A phenylalanine sits in a loop of the target, a Knr4/Smi1-like domain-containing protein from Alteromonadales, with acidic residues on either side. It belongs to a site built from helix, strand and loop, and the binder designed against that site is a 71-residue minibinder.

Target sequence: METMNLYQSFVEKFAQSTATASISELESVESTLKAELPGSYKNFIASFGATHNPTLLDVTVETDSDLSDLNEFVQVSNFVKFNEMYWSGGMPRTVYAFATDCSGNAFCFELSSDIGEVFLYDTDFNELESLELTFDQLLGEYLSLVGV

Starting binder: MSEVDEAIEVLKSKANLPPEELEVLDDPEFRERLREYLERFGGSGFSDQVIRYIKRIVFAFVRRLFLRRFR

Structure prediction before any mutation:
């Protein structure tokens, strides 16, 4: 499957550790949020877990990329509590974080959609910005920075 | 005032930098890396995207300083 090759490549290039998660844990998150998580994100997490990708910081700096580093996926077991912290801190309640960069900015999906369009919430500027990428496209962008 | 100095002042004015990040701003290697970046993108101004990128460079150097202290 082309999509599974994308995820496998991302994990092989960038992931240094992972927090495993089950489908039932993902379904519990969906029930609590009253939202559907993007299918692409669920497929990735169910197969590879919430990975920690610390080398992406250096990759984005070395290539002068405008992309923030997808440093770490939010652990599924802490997903709701993590998002309550960001919402209390000012993140719009129309989005939820699924990952963070090294500075604690949040990669987000919209609560009202399951398409997997990615936004970045910048905690220093209190700004929400569309990356104009889906989840799969975002992972592909990081692979392209290293010539894959 | 150099473009590096201007960028650092804008970063400080827009973000609340903890001590370890402030320490990086005086590091000669960091300043040279920032100068090289700004040379390619100078004249564009200091948009929030540029400042976010500069903060990523700061974080890369914070990790270097941390590793040096504990190695």
């Amino acid at each position: 499957m082309e999509t599974m090759n994308l995820y496998q490549s991302f994990v092989e290039k960038f992931a240094q550790s992972t927090a495993t998660a089950s489908i039932s844990e993902l379904e519990s998150v969906e029930s609590t949020l009253k939202a559907e998580l993007p299918g692409s994100y669920k497929n990735f997490i169910a197969s590879f877990g919430a990975t920690h990708n610390p080398t992406l910081l250096d990759v984005t700096v070395e290539t002068d990329s405008d992309l923030s580093d997808l440093n770490e996926f939010v652990q599924v077991s802490n997903f709701v509590k993590f998002n309550e912290m960001y919402w209390s801190g000012g993140m719009p309640r129309t989005v939820y974080a699924f990952a963070t960069d090294c500075s604690g900015n949040a990669f987000c999906f919209e609560l009202s959609s399951d398409i997997g369009e990615v936004f970045l919430y910048d905690t220093d500027f209190n700004e929400l910005e569309s990356l104009e990428l889906t989840f799969d496209q975002l992972l592909g962008e990081y692979l392209s920075l290293v010539g894959v | 005032m150099s473009e590096v100095d201007e960028a650092i002042e804008v970063l400080k004015s827009k973000a609340n930098l903890p001590p370890e990040e402030l320490e990086v701003l005086d590091d000669p290697e960091f300043r040279e890396r920032l100068r090289e970046y700004l040379e390619r993108f100078g004249g564009s101004g200091f948009s929030d995207q540029v400042i976010r990128y500069i903060k990523r460079i700061v974080f890369a150097f914070v990790r270097r300083l941390f590793l040096r202290r504990f190695r």

All structures and outcomes here come from computation, not from an assay. Each trial makes one or two swaps in the binder and is compared with the baseline, the best design so far. Swaps carry forward only if they improve on it. The first baseline is the starting binder, which has no reliably modelled position on the target.

Trial 1. What do R56K and A60R do to binding?

Prediction: Binding becomes weaker. In the binder's fourth helix, one positive side chain replaces another, and a small alanine becomes a long, charged arginine. Neither design docks convincingly, so no contact explains the loss.

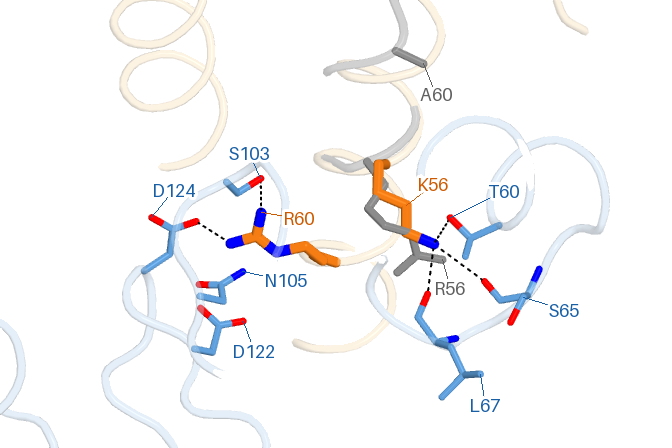
R56K and A60R near target Thr60, Ser65, Leu67, Ser103, Asn105, Asp122 and Asp124, with old side chains gray, new ones orange and target residues blue. Only one of the repeated predictions is pictured each time, with dashes for its possible hydrogen bonds; the text counts only contacts that most of the models share.

Trial 2. Is the variant with A60H and R63M worse at binding than the baseline?

Prediction: Yes, it is worse. The fourth helix gains a polar ring at position 60 and loses a positive charge at 63. The pose stays uncertain, and neither swap can be singled out.

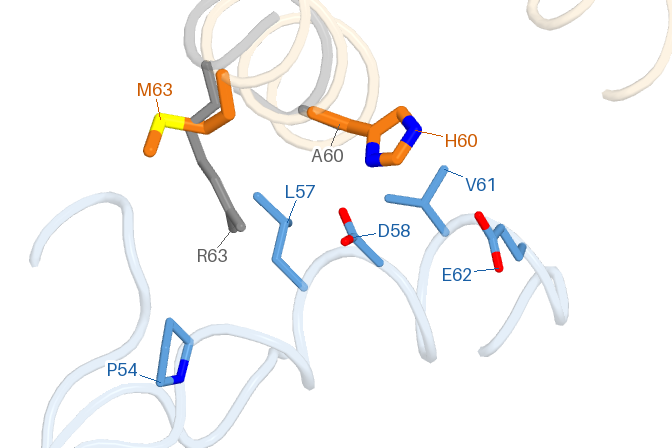
A60H and R63M near target Pro54, Leu57, Asp58, Val61 and Glu62.

Trial 3. Is Y53E an upgrade?

Prediction: No, a downgrade. An aromatic ring in the fourth helix gives way to a negative charge. That may suit an acidic site poorly, though there are no dependable contacts to check.

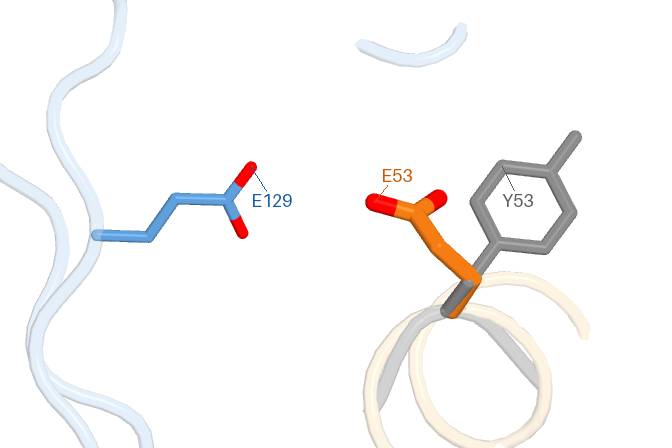
Y53E near target Glu129, with the old binder laid onto the new pose.

Trial 4. Are K14R and R52D bad news for binding?

Prediction: Yes, binding suffers. Position 14, in the binder's first helix, stays positive, while 52, in the fourth, turns negative. Repulsion from the target's acids is plausible, but the swaps come together and the pose is unresolved.

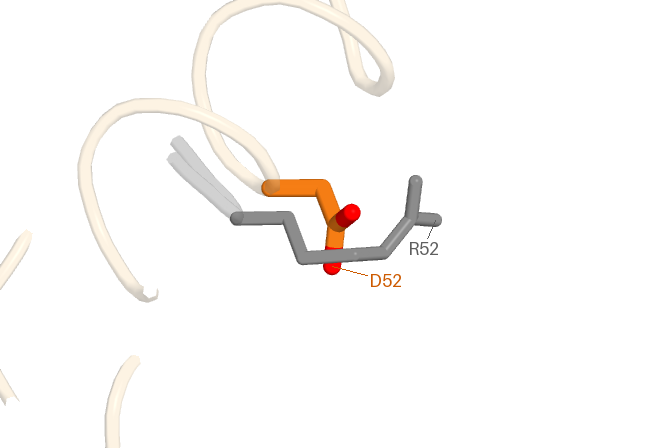
R52D with the old binder laid onto the new pose and no target residue close enough to draw.

Trial 5. Would dropping R40P from the panel mean missing a better binder?

Prediction: No, drop it; binding declines. Proline removes a positive charge from the binder's third helix and may also distort the backbone. With no settled pose, either explanation is a guess.

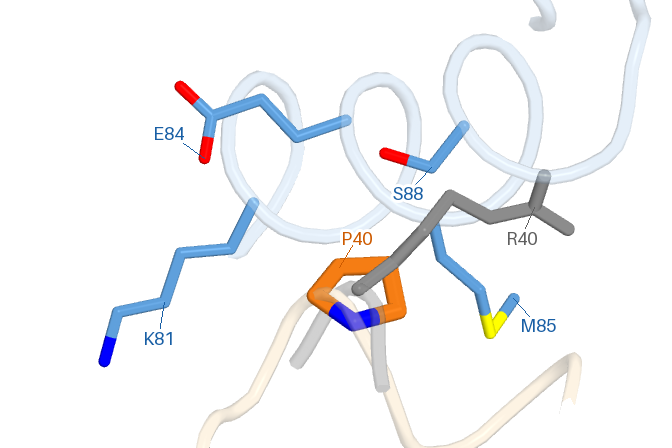
R40P near target Lys81, Glu84, Met85 and Ser88, with the old binder laid onto the new pose.

Trial 6. How do R40L and Y53H affect binding?

Prediction: Binding weakens. Leucine suits a helix but also removes the charge at 40, while histidine puts a smaller, more polar ring at 53. The uncertain placement leaves the cause open.

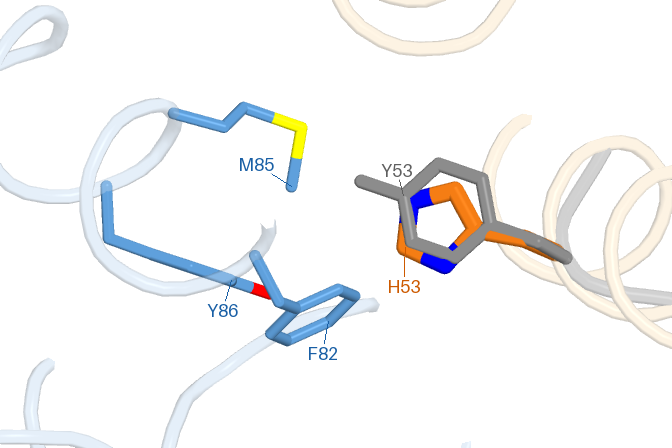
Y53H near target Phe82, Met85 and Tyr86, with the old binder laid onto the new pose.

Trial 7. Does the R40K variant bind less well than the baseline?

Prediction: No, it is about equivalent, so the baseline stands. Unlike proline and leucine, lysine preserves the positive charge at 40. That may be why it is tolerated, although the binder still lacks a definite pose.

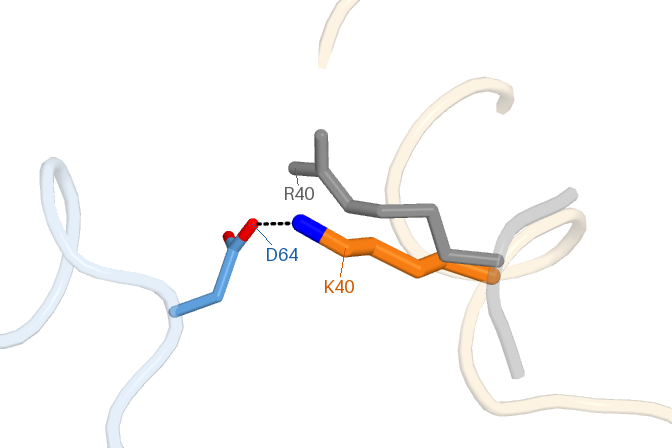
R40K near target Asp64.

Trial 8. Does Y37L count as an upgrade?

Prediction: No, it is a downgrade. The third helix trades an aromatic ring and its hydroxyl for a smaller nonpolar side chain. No trustworthy contacts show why this matters.

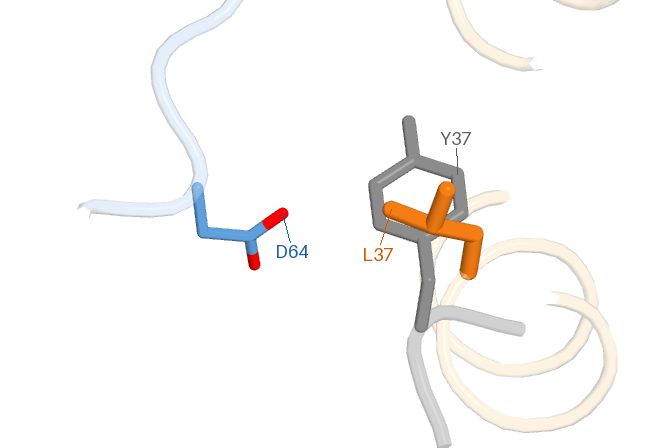
Y37L near target Asp64.

Trial 9. Does K14E spell trouble for binding?

Prediction: Yes, binding falls. The swap turns a positive charge in the first helix negative. An acidic site could disfavor that, but neither design is placed firmly enough to tell.

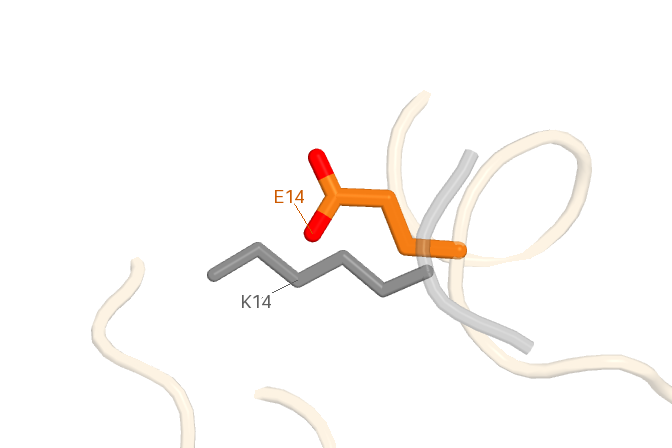
K14E with the old binder laid onto the new pose and no target residue within drawing range.

Trial 10. Would leaving out the variant with A15L and R63M mean losing a better binder?

Prediction: No, it binds about the same, and neither swap is kept. A binder loop gains nonpolar bulk at 15, and the fourth helix loses its charge at 63. The pose remains undefined, and the two effects could be small or could cancel.

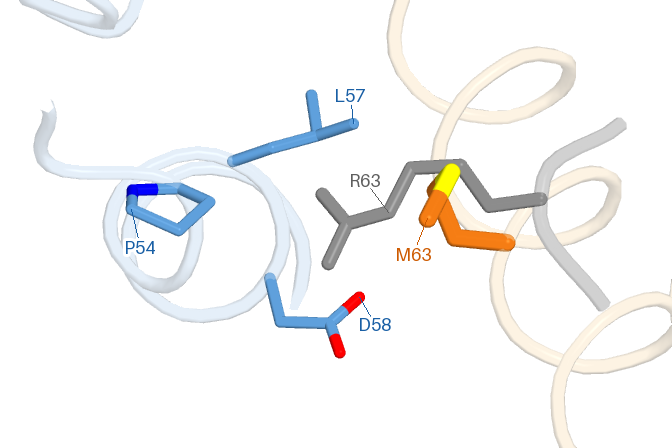
R63M near target Pro54, Leu57 and Asp58.

Trial 11. What consequence do Q49P and A60Y have for binding?

Prediction: Binding becomes stronger, and this variant becomes the baseline. The binder now has a defined pose. Tyr60, in its fourth helix, lies against the target's helical Asp58, Val61 and Glu62, and hydrogen-bonds to Glu62. Tyrosine offers a broad ring and a hydroxyl, which may suit this partly nonpolar, partly acidic patch better than alanine, arginine or histidine.

Pro49 makes no lasting contact with the target, but it could help by shaping the helix, so the credit belongs to the pair.

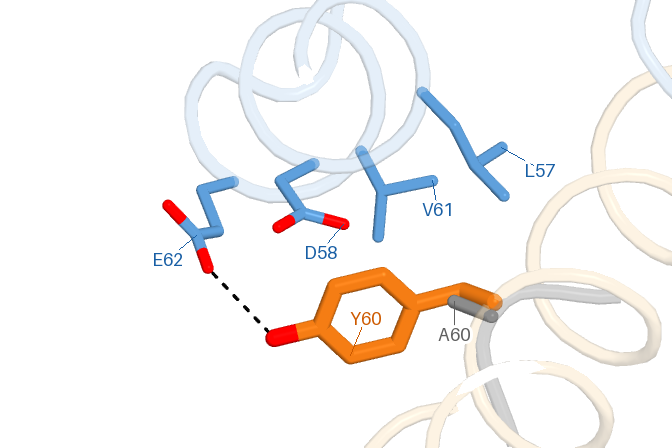
A60Y near target Leu57, Asp58, Val61 and Glu62.

Trial 12. Is the D48P variant a poorer binder than the baseline?

Prediction: No, it is far better, and it becomes the baseline. Asp48, in the binder's fourth helix, rests on the target's loop phenylalanine, Phe125, but brings its negative charge close to the target's Glu127. Proline keeps the Phe125 contact with a nonpolar ring and carries no charge.

New packing appears along the helix too: binder Arg52 against target Asp122, Arg56 against Asp69, and Phe59 against Ser103. Relief of the repulsion probably lets the whole helix seat more closely, and proline's rigidity may contribute.

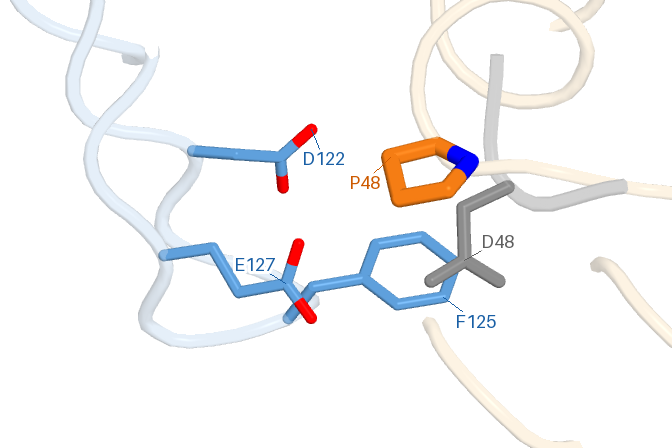
D48P near target Asp122, Phe125 and Glu127.

Trial 13. Is R56K, on its own, an upgrade?

Prediction: No, more of a sidegrade, so Arg56 stays. The binder's arginine packs against target Leu57, Ser68 and Asp69, and hydrogen-bonds to Thr60 and the backbone of Ser65 and Leu67. Lysine retains the Leu57 contact and those hydrogen bonds but loses Ser68 and Asp69. A long, positive hydrogen-bond donor seems to be the main requirement here.

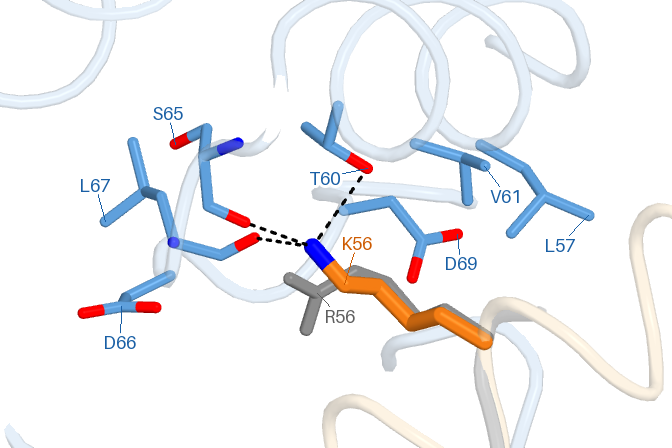
R56K near target Leu57, Thr60, Val61, Ser65, Asp66, Leu67 and Asp69.

Trial 14. Are K14V and R40K bad news for the binder?

Prediction: No, good news: binding rises, and both swaps join the baseline. Valine at 14 packs against target Phe125, as lysine does, but offers the ring a compact, wholly nonpolar partner. At 40, arginine's salt bridge to target Asp64 gives way to a glancing lysine contact.

Valine therefore looks the likelier source of the gain. R40K alone changes little in trial 7, but that is a different background and does not settle the credit.

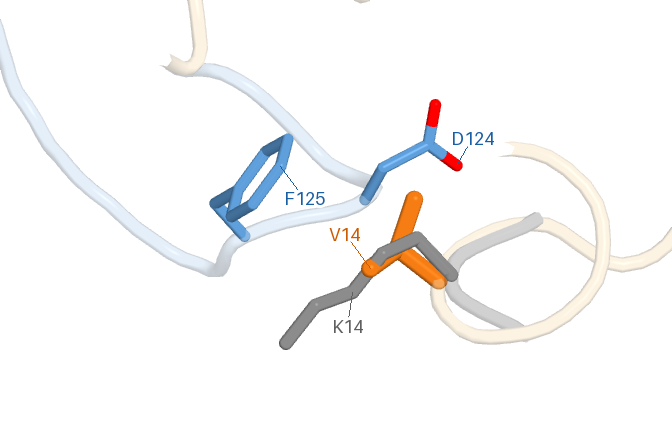
K14V near target Asp124 and Phe125.

Trial 15. Would dropping Y53F mean passing up a better binder?

Prediction: Yes, keep it; it binds better and becomes the baseline. Binder Tyr53 hydrogen-bonds to target Asp64 and the backbone of Val61, and packs against Asp64 and Ser65. Phenylalanine gives up both hydrogen bonds, keeps the packing and adds packing against Val61. A hydroxyl must shed water to enter an interface, so its bonds here may be worth less than a snug nonpolar fit.

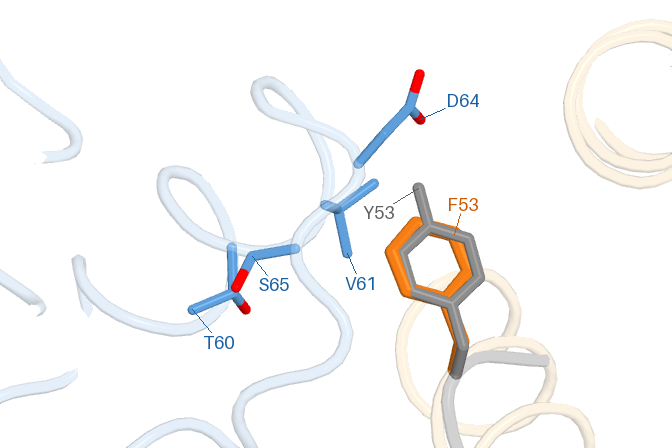
Y53F near target Thr60, Val61, Asp64 and Ser65.

Trial 16. What happens to binding with V14Q and K55H?

Prediction: It becomes far weaker, and the baseline stands. In the baseline, Val14 sits against target Phe125, and Lys55, in the fourth helix, forms a salt bridge with neighboring Asp124. Glutamine is polar, and histidine is shorter than lysine and mostly uncharged. The variant has no reliable pose, perhaps because two holds on one target loop weaken at once, though their shares cannot be separated.

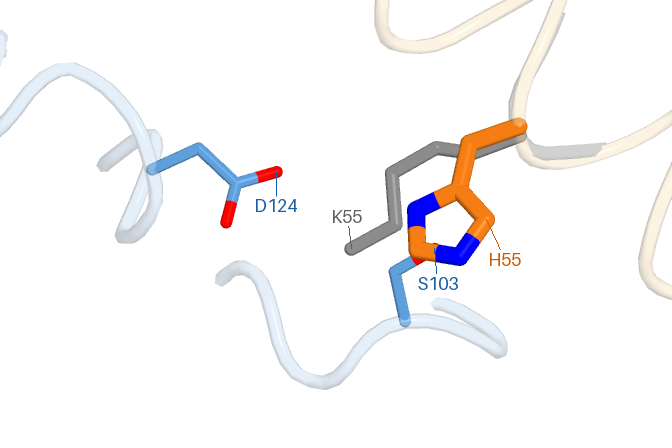
K55H near target Ser103 and Asp124, with the variant laid onto the earlier design's pose.

Trial 17. Is the variant with N16T and F53E worse than the baseline?

Prediction: Yes, it is worse, and neither swap is kept. Binder loop position 16 has no stable target contact with either residue. At 53, phenylalanine's packing against target Val61, Asp64 and Ser65 shrinks to glutamate's faint contact with Ser65 and Asp66. Binder Arg56 also loses its packing against target Asp69. Replacing a ring with an acid beside other acids is the likely cause, consistent with trial 3, though N16T is not tested alone.

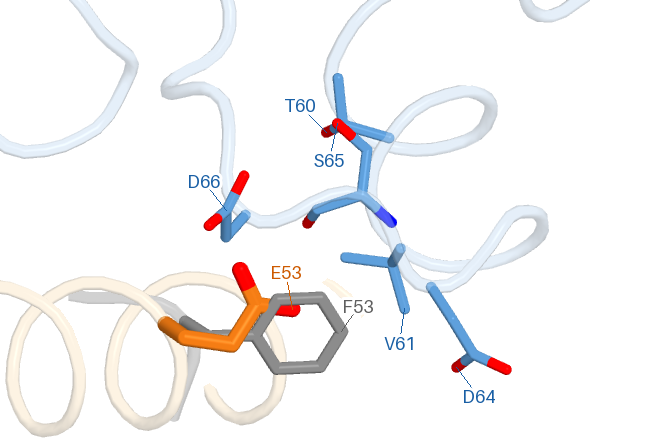
F53E near target Thr60, Val61, Asp64, Ser65 and Asp66.

The best design overall comes from trial 15 and carries K14V, R40K, D48P, Q49P, Y53F and A60Y. It has a confidently modelled interface and is predicted to bind far better than the starting binder.

Final binder: MSEVDEAIEVLKSVANLPPEELEVLDDPEFRERLREYLEKFGGSGFSPPVIRFIKRIVFYFVRRLFLRRFR

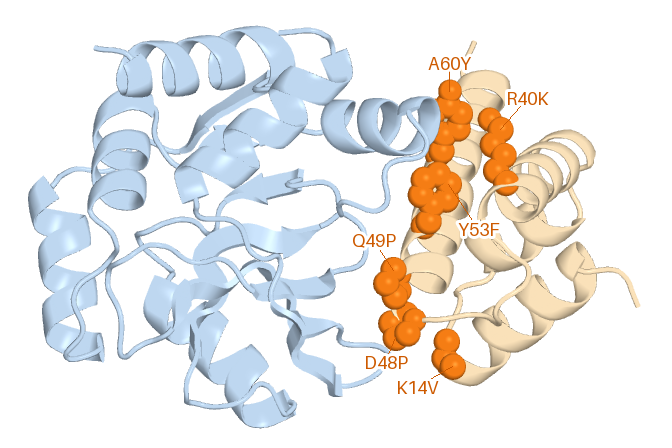
The whole final complex, with the target pale blue, the binder pale orange and side chains that differ from the start as orange spheres.

The predictions favor a binder that covers this target's nonpolar patches and meets its acids with positive charge, chiefly along the fourth helix. Target Phe125 is best served by uncharged, nonpolar partners, here Val14, Pro48 and Ile51. Around target Val61, aromatic rings are favored: phenylalanine at 53, and tyrosine at 60, where it can hydrogen-bond to Glu62. Binder Phe59 covers target Leu57, Cys102 and Ser103.

Long, positive side chains supply the polar contacts. In the final model, binder Arg52 forms salt bridges with target Asp122 and Glu129, Lys55 with Asp124, Arg63 with Asp58, and both Arg33 and Lys40 with Asp64, though the Lys40 contact varies between models. Position 56 accepts arginine or lysine to hydrogen-bond to target Thr60 and the nearby loop backbone. Several of these residues are never varied alone, so their individual worth is inferred.

The predictions argue against acids at binder positions 14, 48 and 53, and probably 52, and against giving up Val14 and Lys55 together. They also caution against keeping a hydroxyl only for its hydrogen bonds, since the plain ring at 53 fares better.